A binder for this site has to cover a mixed surface, where helices and a loop place aromatic and aliphatic side chains beside charged groups and exposed backbone. The target is a bacterial chemoreceptor zinc-binding domain-containing protein, possibly represented here by a single domain. All structures are models, so every effect on binding is computed rather than measured.

Target sequence: MNDSEKKEKINAAISAHFAWFGRIKNAIATGKSEFNPDVVKADSKCEFGQWIYSDMRGMCPNEKVFQDIRTTHAEFHKLASEALSMALSGQQAAATNEIAPSGKLTILSGKLVLLLRQL

The starting design is a helical minibinder of 92 residues: SMTPEEKEAEKALTKFLKNQILFRETLEELRRNGASEEEIRATKRKFKKKLEVLLDIFEEALKEAKEKGQTENQKLYDNQLDFMKLQVALFQ

Predicted complex (target, then binder):
């Protein structure tokens, strides 16, 4: 993979993960979503997850960076699924706390972006 | 390959994300140490102001990029701006 292709994949990953905040906000506001939490939980199904589990390991500066990206991304999907479930089951305040400025999902998103900038 | 405007926006976002991480760490430490509700509220006000300043810097840099026809990464920047605006809006 050349540098241009790598940068495109990184930008797409960042864009896709920030977009989850709008999706969860909309689910909180409406109590509905086109996304299934059980599907969202699977970190290997999104394009970024497919890259993690294919050839990303060899593109990282070391094994620790790769494992930090992989585990942070997997935890993001787990928490996004949980926040979406909360929104769909009437737990709007709990879901809002996850996407708030100090919320767990928010912090994982920030950490993932900072890690991706090391590639 | 990045323009000065794009570099300024990326720098503002990086600081924004680092300040969110620091905010959570600061709140956890304050609560662990039994800080008063007043201390917690003061800390929240301080960090909210920091994030508002960084959002304004990001948004101005993006506006300048658009005025100069720099639209290559528009979806990325729009999603970043939406995220930052949501974060400030949810700050309590």
């Amino acid at each position: 993979m050349n540098d241009s292709e790598k940068k495109e994949k990184i930008n797409a990953a960042i864009s896709a993960h920030f977009a989850w905040f709008g999706r969860i906000k909309n689910a909180i506001a409406t109590g509905k979503s086109e996304f299934n939490p059980d599907v969202v939980k699977a970190d290997s199904k999104c394009e970024f997850g497919q890259w993690i589990y294919s050839d990303m390991r060899g593109m990282c500066p070391n094994e620790k960076v790769f494992q930090d990206i992989r585990t942070t991304h997997a935890e993001f999907h787990k928490l996004a699924s949980e926040a979406l479930s909360m929104a769909l089951s009437g737990q709007q305040a709990a879901a809002t706390n996850e996407i708030a400025p100090s919320g767990k999902l928010t912090i994982l998103s920030g950490k993932l972006v900072l890690l991706l900038r090391q590639l | 390959s990045m323009t000065p405007e794009e570099k300024e926006a990326e720098k503002a976002l990086t600081k924004f994300l680092k300040n969110q991480i620091l905010f959570r760490e600061t709140l956890e430490e304050l609560r662990r140490n039994g800080a008063s509700e007043e201390e917690i509220r003061a800390t929240k006000r301080k960090f909210k102001k920091k994030l508002e300043v960084l959002l304004d810097i990001f948004e101005e840099a993006l506006k300048e990029a658009k005025e100069k026809g720099q639209t290559e990464n528009q979806k990325l920047y729009d999603n970043q701006l939406d995220f930052m605006k949501l974060q400030v809006a949810l700050f309590q």

The binder meets the target mainly through helices 1 and 3. Each round makes one change to the current lead, the best-ranked design so far, and is judged against it.

Round 1 tries Leu13Tyr in helix 1, and the design ranks far worse. Leucine only grazes target Phe18 and Arg117, whereas tyrosine rests against Phe18, and binder Thr14 gains contact with Arg117. These added contacts do not explain the decline, though the larger ring may be hard to accommodate.

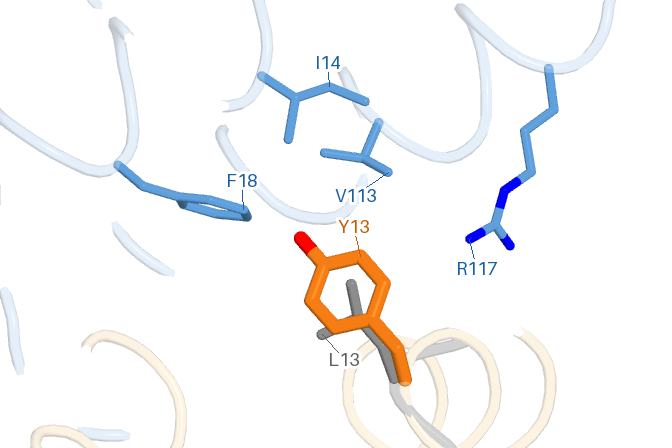
Leu13Tyr, with the old side chain in gray, the new one in orange, and target Ile14, Phe18, Val113 and Arg117 in blue. Each close-up shows one of several predicted models, with close polar atoms joined by dashes; only those that persist from model to model count as bonds in the text.

In round 2, Lys75Ile in helix 3 leaves the ranking about the same. Both side chains merely brush target Ser15, which suggests a peripheral position. Binder Asn79 loses its hydrogen bond to the Ser15 backbone at no evident cost.

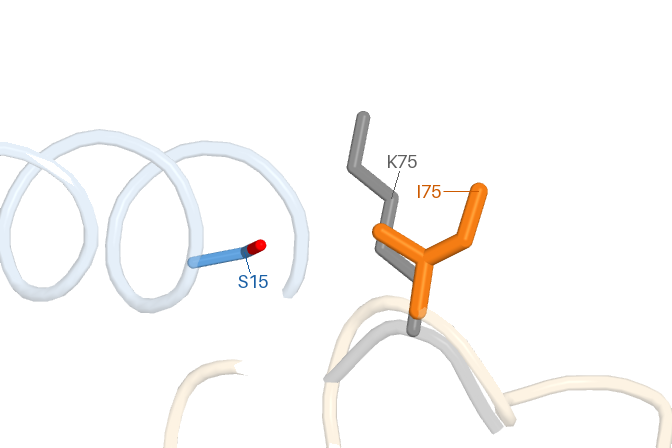
Lys75Ile beside target Ser15.

Round 3 makes Lys18Arg in helix 1, and the predicted effect is neutral. Lysine lies against target Leu114, while arginine keeps the charge but hardly reaches that residue. Close contact here appears dispensable.

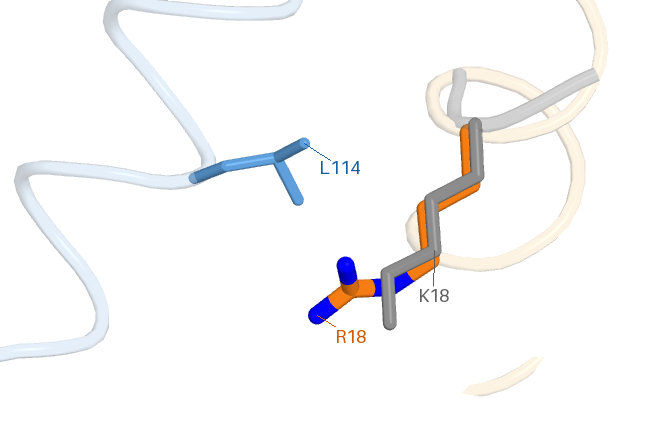
Lys18Arg beside target Leu114.

Glu10Leu, the helix 1 change of round 4, gives a comparable predicted binder. A salt bridge with target Arg117 gives way to leucine resting against the same residue. Either the ion pair contributes little or the new contact makes up for it.

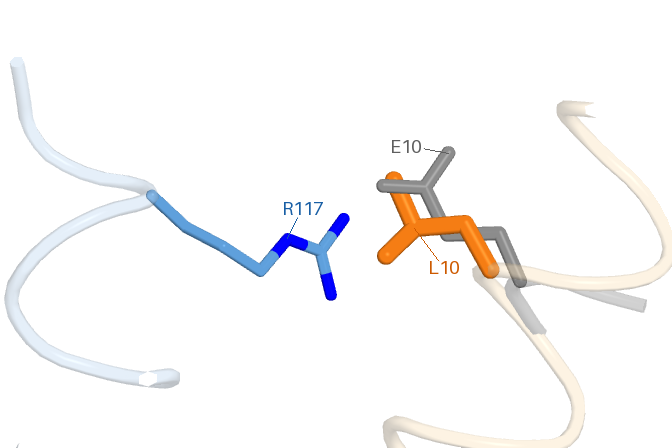
Glu10Leu with target Arg117.

Round 5 introduces Phe83Leu in helix 3, with a strongly negative predicted effect. Phenylalanine nestles against target Phe18, Phe21 and Thr106; leucine retains the aromatic neighbors but not Thr106. Elsewhere, binder Leu17 replaces Lys18 against target Leu114, binder Arg24 reaches target Lys104, binder Glu72 forms a salt bridge with target Lys7, and binder Asn79 loses its bond to the target backbone. A plausible reading is that leucine cannot replace a broad, flat ring among the target's aromatics.

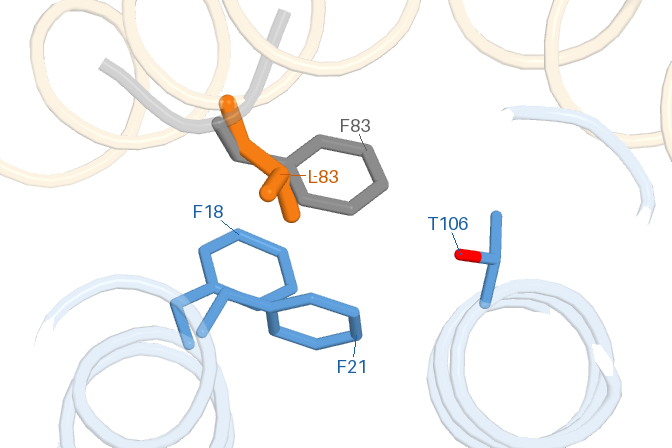
Phe83Leu among target Phe18, Phe21 and Thr106.

Round 6 introduces Phe83Tyr, which ranks level with the current lead. Tyrosine stays against target Phe18 and Phe21, while binder Leu76 loses contact with target Ile14. The target Thr106 contact and binder Asn79's bond to the target backbone disappear, just as with leucine, so those losses alone cannot explain the previous round. The aromatic ring is more likely what matters.

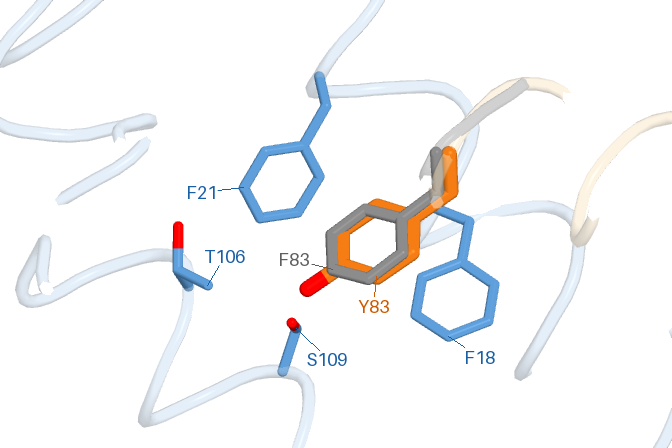
Phe83Tyr among target Phe18, Phe21, Thr106 and Ser109.

With Leu17Lys in helix 1, round 7 yields a much poorer predicted binder. Leucine covers target Gly110 and Val113, where glycine's lack of a side chain leaves room for a close approach. The variant cannot be placed reliably on the target, so its contacts are unknown. Burying a charge on this nonpolar patch is the probable cost.

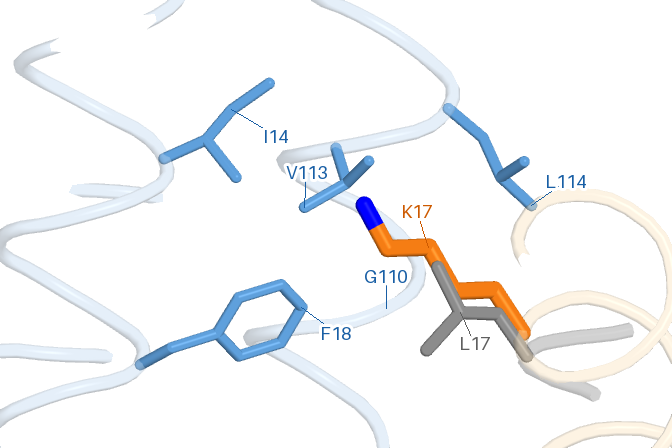
Leu17Lys laid onto the earlier design's pose, with target Ile14, Phe18, Gly110, Val113 and Leu114.

Round 8 tests Lys75Ala, and the ranking holds steady. Alanine, like lysine, only skims target Ser15. Together with the isoleucine result, this suggests that neither charge nor size matters much here.

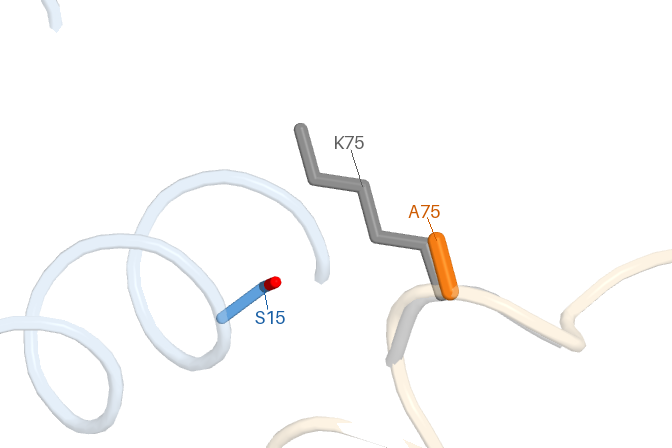
Lys75Ala beside target Ser15.

In round 9, Leu62Ile in helix 2 has no clear predicted effect. Neither isomer keeps lasting contact with the target, and the binder appears to tolerate the shifted branch point.

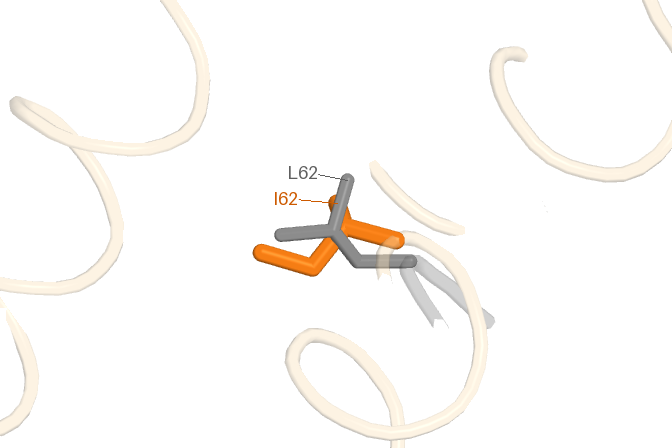
Leu62Ile, with no target residue near enough to be drawn.

Round 10 brings Arg24Ala in helix 1, and the design ranks about the same. Arginine donates a hydrogen bond to the backbone of target Ser102 and lies along Ser102 and Ile107. Alanine loses the bond but keeps both neighbors, and binder Glu10 gains a backbone hydrogen bond with target Arg117. The long, charged side chain seems optional.

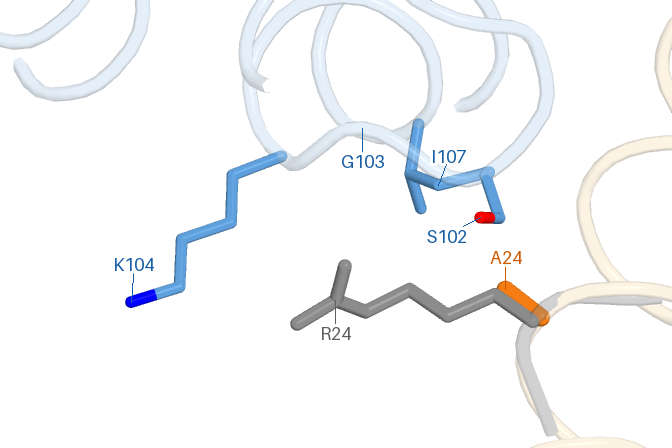
Arg24Ala near target Ser102, Gly103, Lys104 and Ile107.

Round 11 tries Gln20Leu in helix 1, and the design ranks better. Glutamine makes only glancing contact with target Pro101, Thr106 and Ile107. Leucine settles against Pro101 and Thr106, and binder Asn79 gains contact with target Ala19. A proline ring and a threonine methyl group probably suit a hydrocarbon better than an amide that must shed water. This variant replaces the starting design as the current lead.

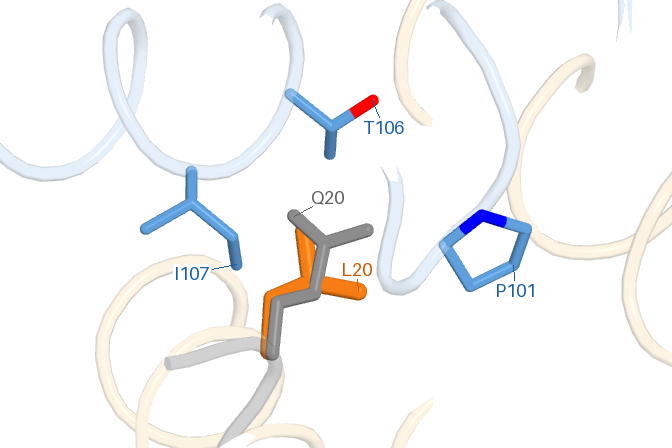
Gln20Leu with target Pro101, Thr106 and Ile107.

For Leu90Arg in helix 3, round 12, the predicted effect is negative. Leucine sits against target Thr96, Ile99 and Ala100. Arginine keeps Thr96 but trades the others for target Pro101, and binder Leu86 loses contact with target Lys25. This largely nonpolar patch seems to prefer a compact, uncharged partner.

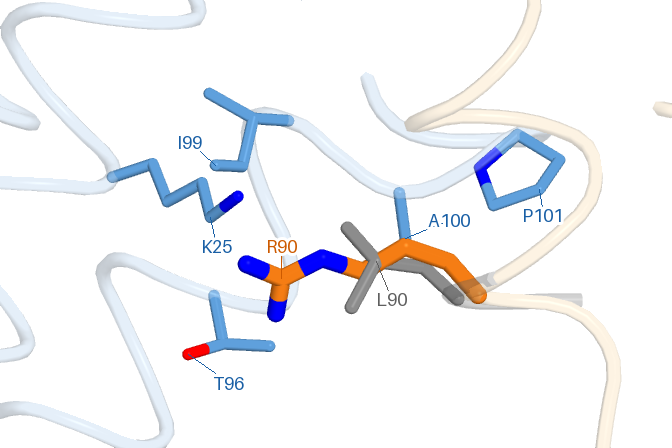
Leu90Arg with target Lys25, Thr96, Ile99, Ala100 and Pro101.

Round 13 makes Glu10Asp, with essentially no change in rank. The shorter acid keeps the salt bridge to target Arg117 but no longer lies along that residue, as glutamate does in the current lead. Since leucine is also tolerated, position 10 looks permissive.

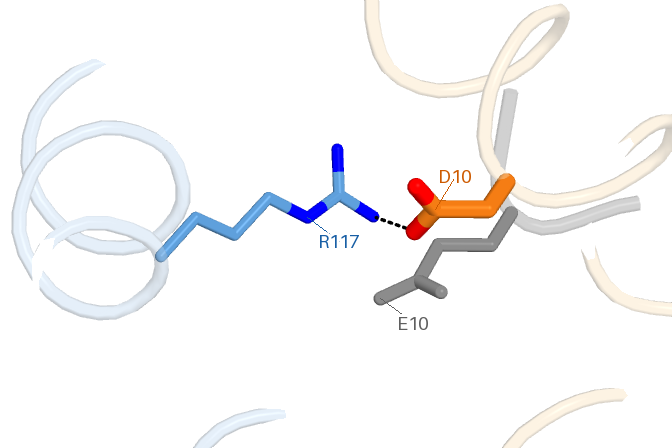
Glu10Asp with target Arg117.

In round 14, Leu76Ala in helix 3 produces a similar predicted binder. Leucine leans on target Asn11 and Ser15, which alanine scarcely reaches. Covering these polar residues may offer little hydrophobic benefit.

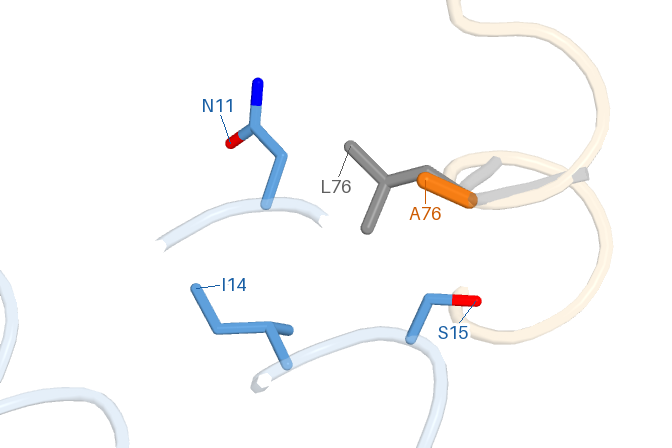
Leu76Ala near target Asn11, Ile14 and Ser15.

Round 15 tests Leu20Lys, which ranks far worse. Leucine fits against target Pro101 and Thr106, but the lysine variant has no trustworthy modeled placement. With leucine also ranking above glutamine, the likely lesson is that this spot favors a nonpolar side chain and penalizes a buried positive charge.

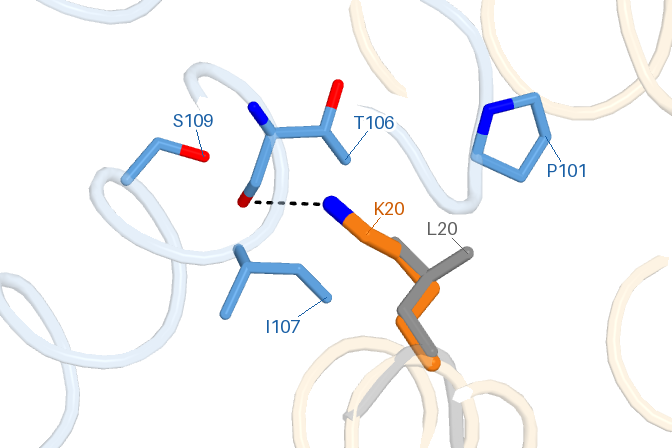
Leu20Lys laid onto the earlier design's pose, with target Pro101, Thr106, Ile107 and Ser109.

With Gln80Glu in helix 3, round 16 yields a better predicted binder. Glutamate has nearly the shape of glutamine and keeps its contact with target Phe18, while adding a salt bridge to target Arg117. That ion pair probably accounts for the gain, which comes even though binder Asn79 loses contact with target Ala19. The current lead now carries Gln20Leu/Gln80Glu.

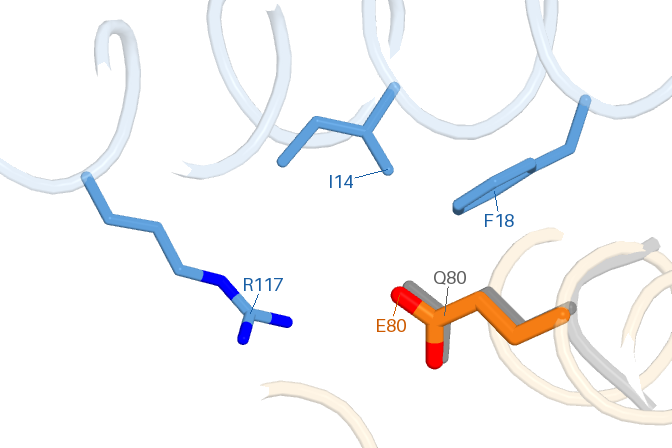
Gln80Glu with target Ile14, Phe18 and Arg117.

Round 17 brings Asn79Tyr in helix 3, and the predicted effect is neutral. Asparagine forms hydrogen bonds with the side chain and backbone of target Ser15. Tyrosine instead lies across target Ser15 and Ala19, while binder Leu17 loses a contact with target Phe18. The ring's coverage may offset these losses, and the change is not kept.

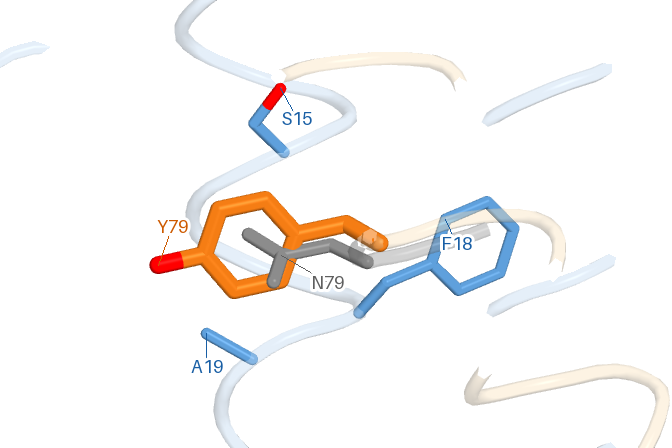
Asn79Tyr near target Ser15, Phe18 and Ala19.

The best design overall is Gln20Leu/Gln80Glu, which ranks better than the start and has a confidently predicted interface.

Final sequence: SMTPEEKEAEKALTKFLKNLILFRETLEELRRNGASEEEIRATKRKFKKKLEVLLDIFEEALKEAKEKGQTENQKLYDNELDFMKLQVALFQ

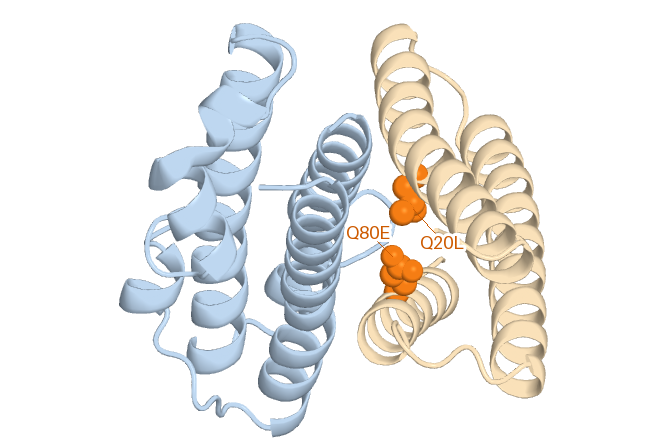
The whole final complex, with the target in pale blue, the binder in pale orange, and binder Leu20 and Glu80 as orange spheres.

The predictions favor a nonpolar center with a well-placed acid beside it. On helix 1, they favor leucine at position 17 over target Gly110 and Val113, and leucine at 20 against target Pro101. On helix 3, they favor phenylalanine or tyrosine at 83 against target Phe18 and Phe21, leucine at 90 against target Ile99 and Ala100, and glutamate at 80 to pair with target Arg117.

Binder positions 10, 18, 24, 62, 75, 76 and 79 tolerate the individual changes tried, even where a hydrogen bond or salt bridge is lost. Binder Thr14, Ile21, Phe23, Leu86, Gln87 and Phe91 also meet the target, but their importance is untested. The predictions argue against lysine at 17 or 20, arginine at 90, tyrosine at 13, and leucine in place of the ring at 83.